# Interface substitutions in a minibinder against YhbY

The target is the bacterial ribosome assembly RNA-binding protein YhbY.

Target sequence: MAPLAGFQRKYLRGIAHHMRPVVTIGKEGLSPSVLGAVETALDAHELIKVKFADFKEKEQKHEIASRIETGAHCEVVGMIGHVVLFFRQQPDPERRKVQLPGRMD

Starting binder sequence: SERRIKKLLKKVKRMMKNGDSPAAVLRVLQQIFQLGDKIDASDAAWDEIFATWPEFVAYRKRKKANQ

All structures and effects described here are computed predictions, untested by experiment.

## The middle of binder helix 3

Round 1 makes the substitution W53→Y. The binder's tryptophan rests against target Y11, L100 and P101 and hydrogen-bonds to the backbone of target Q99. In this model, tyrosine appears to leave the binder far worse at binding than the starting design, which remains the reference for comparison. The variant cannot be placed reliably, perhaps because its hydroxyl suits this largely nonpolar patch poorly.

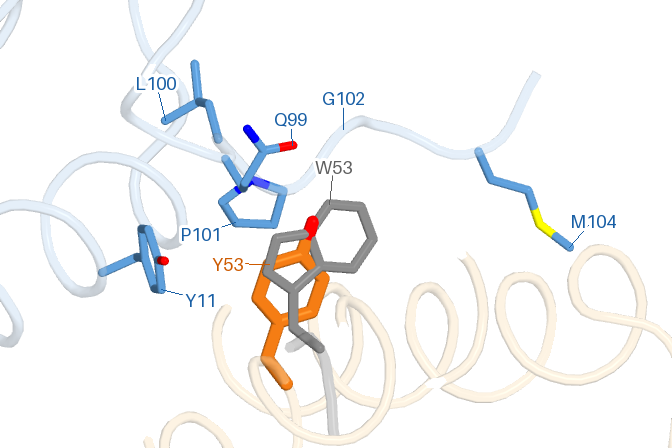
W53→Y near target Y11, Q99, L100 and P101, with the old side chain gray, the new one orange and target residues blue. Each close-up shows one of several predicted models, with close polar atoms joined by dashes; some don't hold up in repeat predictions, and the text doesn't count them.

Round 2 replaces the same tryptophan with leucine, W53→L. From what the model says, this likely diminishes binding greatly. Again no dependable arrangement emerges, suggesting that a small hydrophobic side chain cannot stand in for a broad aromatic face.

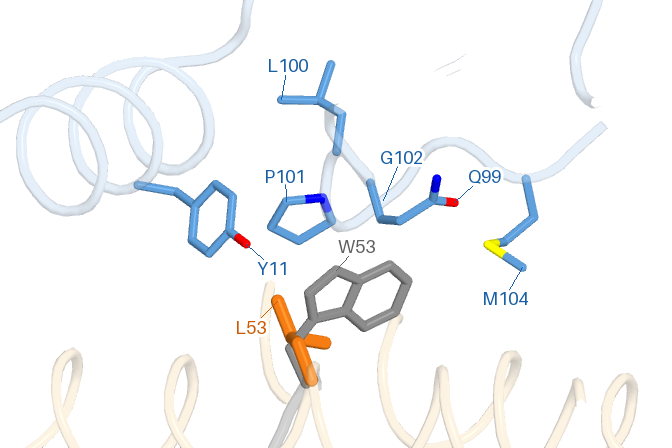
W53→L, overlaid on the reference pose, near target Y11, Q99, L100 and P101.

Round 3 tests F56→I, at a binder position with no persistent target contact. The predicted interaction is weakened, and the binding geometry becomes uncertain. Direct contacts do not explain the loss.

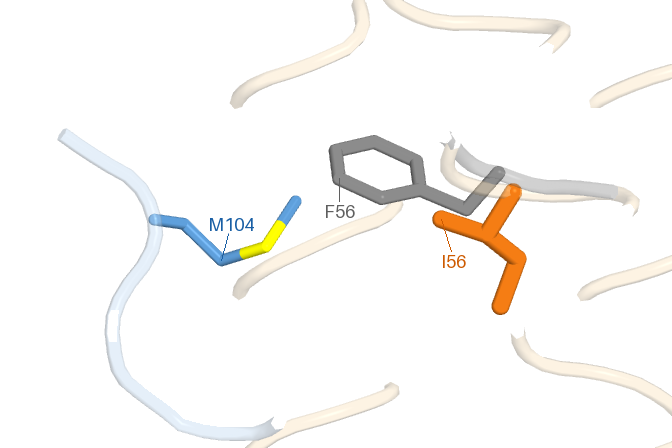
F56→I beside target M104.

## Binder helix 2 and the target's C-terminal loop

Round 4 introduces Q30→N, shortening a binder glutamine that has no consistent contact with the target. The computed effect is to strengthen binding, and this variant becomes the reference. The asparagine lies against target G102 and hydrogen-bonds to the backbone of target R103, while binder D37 gains a hydrogen bond to the backbone of target F7. The shorter amide probably sits at a better distance from the loop.

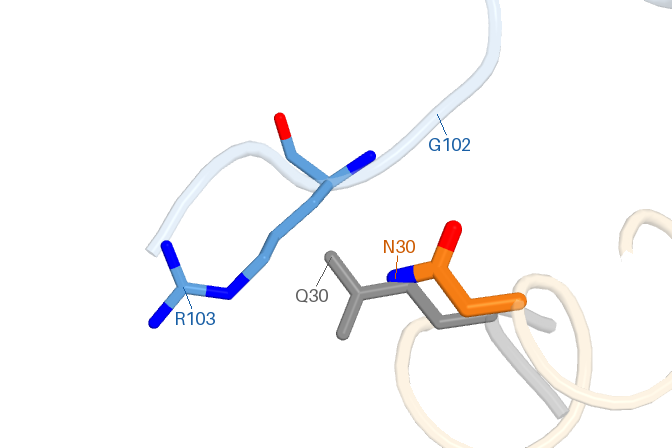
Q30→N beside target G102 and R103.

Round 5 exchanges that backbone-bonding amide for a carboxylate, N30→D. The modelled binder appears much worse at binding. Aspartate only grazes target G102 and R103. It matches asparagine in size but is charged and cannot donate a hydrogen bond, either of which may account for the loss.

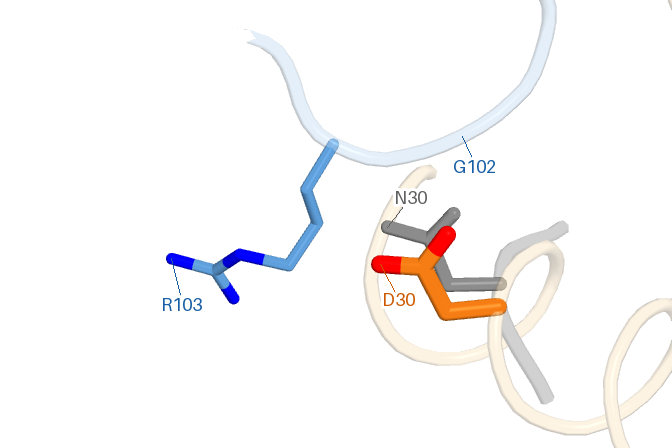
N30→D beside target G102 and R103.

Round 6 tries N30→Y at the same contact with target G102 and R103. According to the model, binding likely falls sharply, so asparagine stays. The variant has no well-defined placement, plausibly because the ring is too bulky so close to the target backbone.

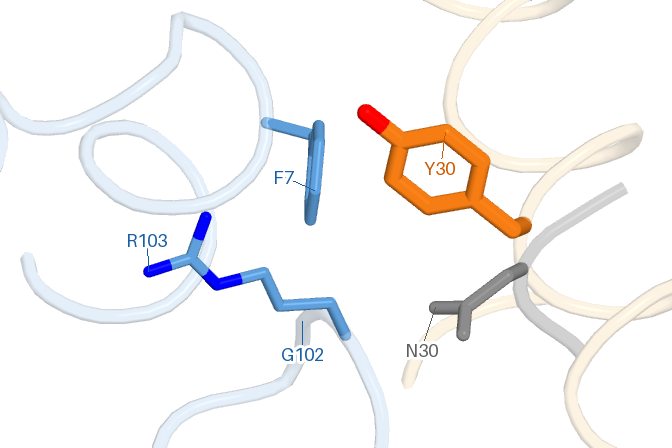
N30→Y near target F7, G102 and R103.

## Binder helix 3 along target E94 to P101

Round 7 makes W53→F, replacing the binder tryptophan that covers target Y11, L100 and P101 and bonds to the Q99 backbone. The predicted interaction is roughly preserved, and the reference is unchanged. Phenylalanine loses the hydrogen bond but contacts all of those residues and target M104. Binder F56 and R60 gain contacts with target M104 and Q99, respectively, while binder N30 loses its packing and D37 its hydrogen bond. Although tyrosine and leucine were tested before Q30→N, the comparison suggests that an aromatic ring without a hydroxyl matters more here than the backbone bond.

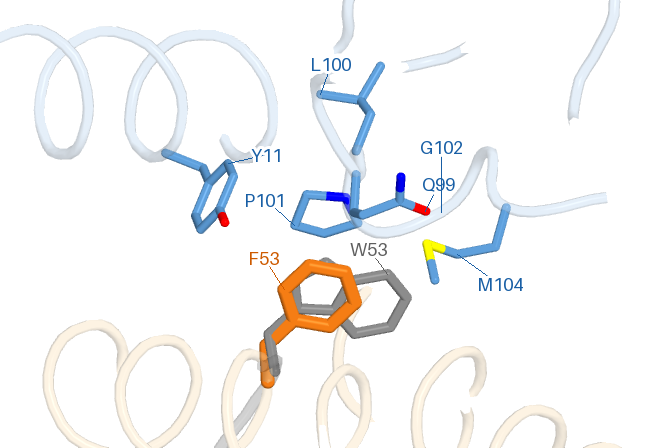
W53→F near target Y11, Q99, L100, P101 and M104.

Round 8 introduces V57→H where the binder's valine touches target Q99. The expected effect is to weaken binding. Histidine keeps that contact and adds a hydrogen bond to Q99, but the salt bridge between binder K64 and target E94 disappears. The larger side chain may disturb the fit of this end of the helix.

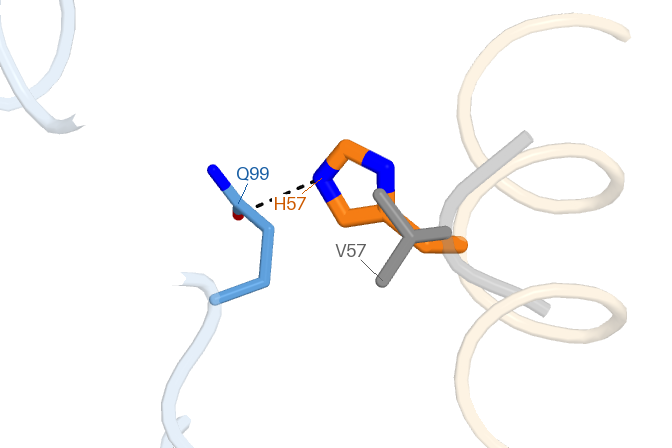
V57→H beside target Q99.

Round 9 tests K64→Q, neutralizing the binder's partner for target E94. In this model, the binder appears no better or worse at binding, and lysine is retained. Glutamine makes no lasting target contact. The salt bridge therefore seems dispensable, and its loss alone is unlikely to explain round 8.

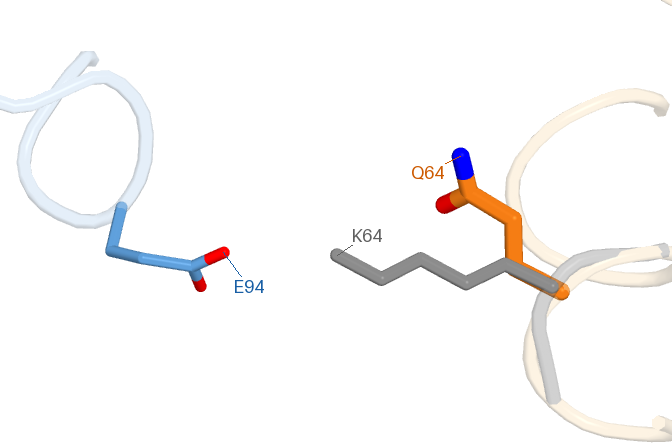
K64→Q beside target E94.

## Binder helix 2 at target G6 and F7

Round 10 makes D37→Y. The binder's aspartate leans on target F7 and hydrogen-bonds to its backbone. The model indicates that tyrosine likely diminishes binding severely. No reliable complex is obtained, possibly because a bulky ring cannot reproduce the carboxylate's approach to the backbone.

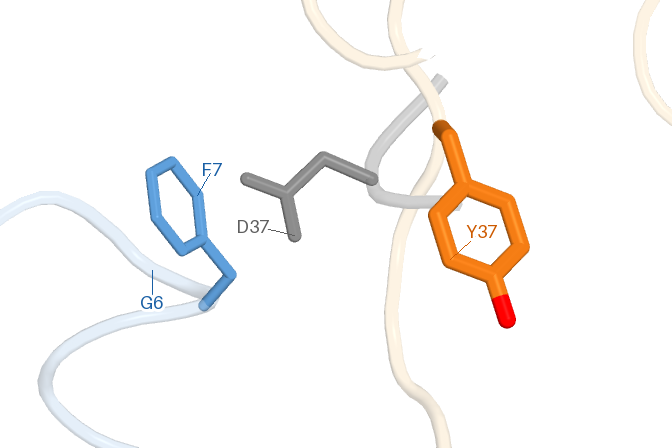
D37→Y, overlaid on the reference pose, beside target G6 and F7.

Round 11 replaces the same aspartate with proline, D37→P. The predicted interaction is greatly weakened, and the binder's position is again unresolved. Proline offers no side-chain hydrogen bond and may also distort helix 2.

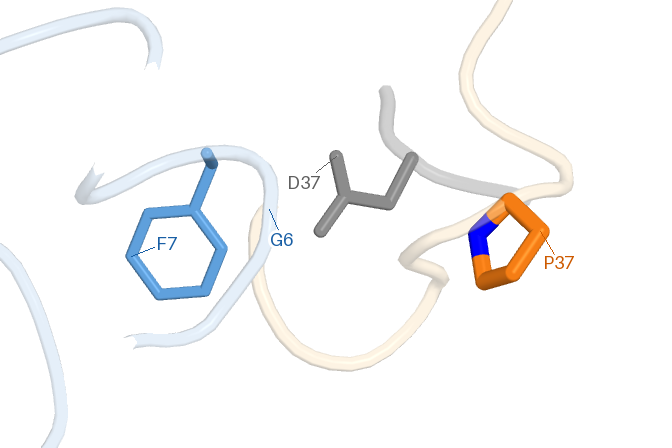
D37→P, overlaid on the reference pose, beside target G6 and F7.

Round 12 lengthens the acidic side chain at target F7 by one methylene, D37→E. The computed effect is stronger binding, and the substitution joins the reference. Glutamate touches both target G6 and F7 and hydrogen-bonds to their backbones, although binder N30 stops packing against target G102. The extra reach probably helps the carboxylate meet exposed backbone NH groups at the start of the target helix.

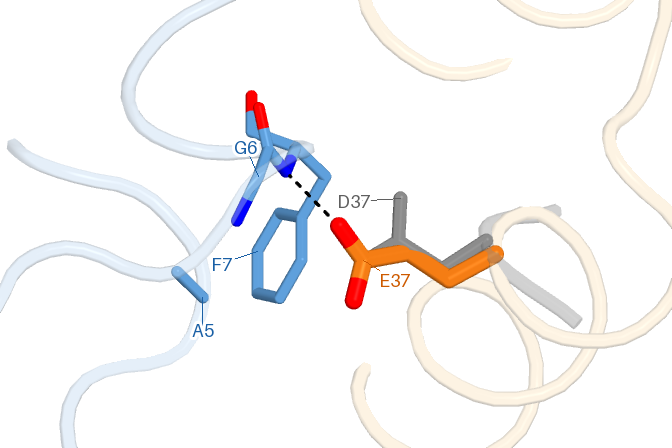
D37→E beside target A5, G6 and F7.

## The binder face across the target helix and loop

Round 13 tests F50→T in binder helix 3, where phenylalanine nestles against target F7, K10 and Y11. The modelled binder appears far worse at binding. It finds no convincing placement, consistent with small, polar threonine leaving a central hydrophobic surface uncovered.

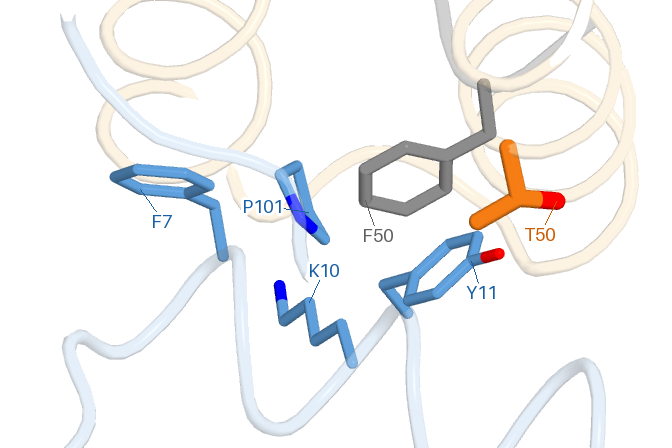
F50→T near target F7, K10, Y11 and P101.

Round 14 introduces L26→N in binder helix 2. This leucine touches target M104 in the starting design but has no stable contact in the current reference. From what the model says, the substitution likely has little effect on binding, and it is not kept. Asparagine contacts target M104, and binder R60 gains a hydrogen bond to target Q99, but these additions apparently contribute little.

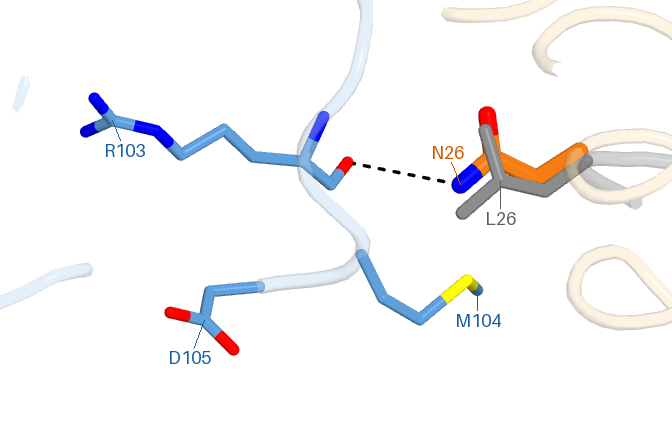
L26→N near target R103, M104 and D105.

Round 15 makes P54→E in binder helix 3, replacing a proline that does not consistently reach the target. The predicted interaction is strengthened, and this variant becomes the reference. Glutamate lies against target Y11 and hydrogen-bonds to it. Removing a proline may also steady the helix, and this round does not separate the two effects.

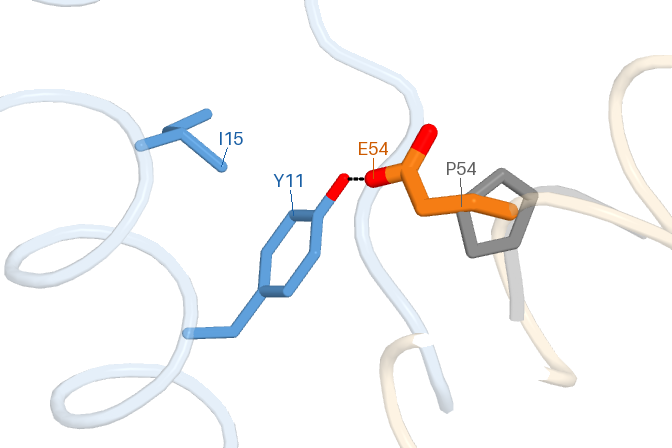
P54→E near target Y11 and I15.

Round 16 tries F33→E in binder helix 2, where the ring spans target F7, P101 and G102. The expected effect is to weaken binding greatly. The binder shifts, with glutamate still touching target F7 and bonding to the G102 backbone but no longer contacting P101. The new polar bond probably cannot repay the lost aromatic packing and the cost of putting a charge there.

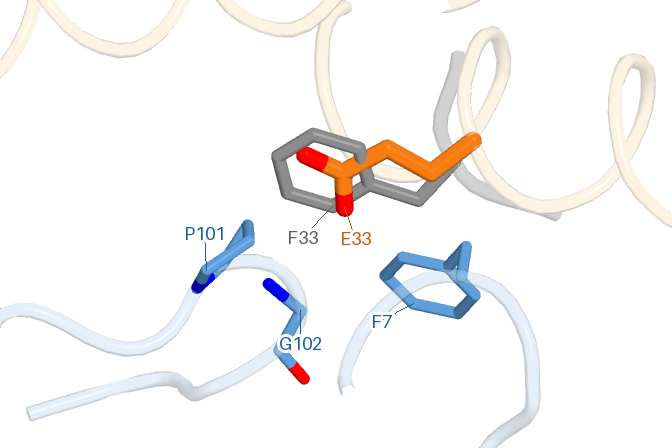
F33→E near target F7, P101 and G102.

Round 17 tests R60→Y in binder helix 3, where arginine hydrogen-bonds to target Q99. In this model, the binder appears to bind about as well as before, so arginine stays. The hydrogen bond is lost, while the tyrosine and binder F56 both contact target M104, perhaps an even trade.

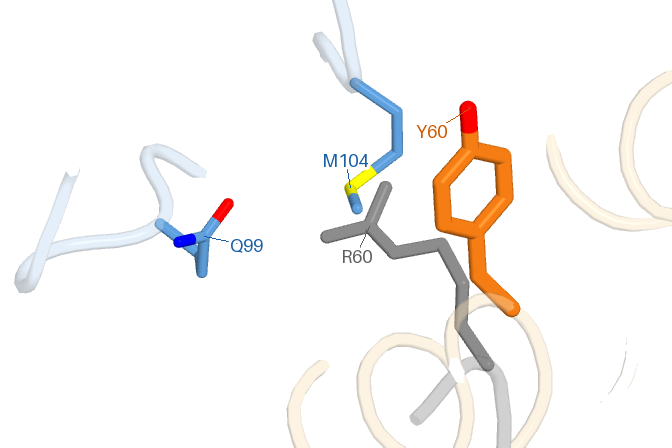
R60→Y near target Q99 and M104.

## The interface as a whole

The best design in the series carries Q30→N, D37→E and P54→E, and is predicted to bind far better than the starting design.

Final binder sequence: SERRIKKLLKKVKRMMKNGDSPAAVLRVLNQIFQLGEKIDASDAAWDEIFATWEEFVAYRKRKKANQ

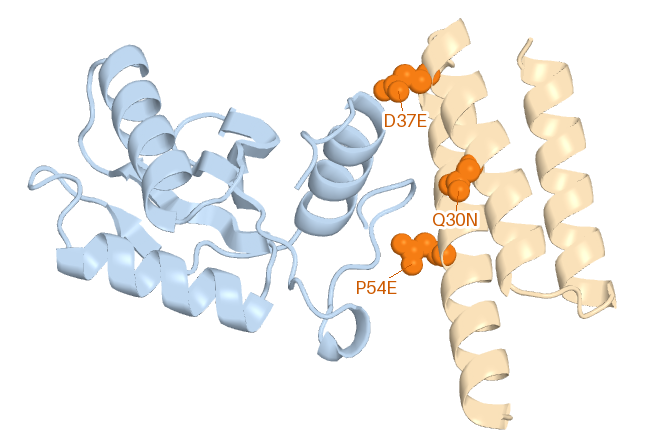
The final complex, with the target pale blue, the binder pale orange and the side chains changed by Q30→N, D37→E and P54→E as orange spheres.

The predictions favor an aromatic binder face, formed by F33, W46, F50 and W53, over target F7, K10, Y11 and the Q99 to G102 loop. Binder position 53 accepts tryptophan or phenylalanine. Binder W46, and the salt bridge from binder D43 to target K10, are present in both the starting and final designs but are not tested by substitution.

Around this face, the predictions favor polar side chains of suitable length: glutamate at binder position 37 for the backbone at target F7, glutamate at 54 for target Y11, and asparagine at 30, although its loop contacts do not persist in the final complex. Binder positions 26, 60 and 64 each tolerate the one alternative tried.

On the binder, the predictions argue against tyrosine or leucine at 53, glutamate at 33, threonine at 50, aspartate or tyrosine at 30, and tyrosine or proline at 37, with smaller penalties for isoleucine at 56 and histidine at 57. They appear to favor an added hydrogen bond only when the aromatic face and the surrounding fit are maintained.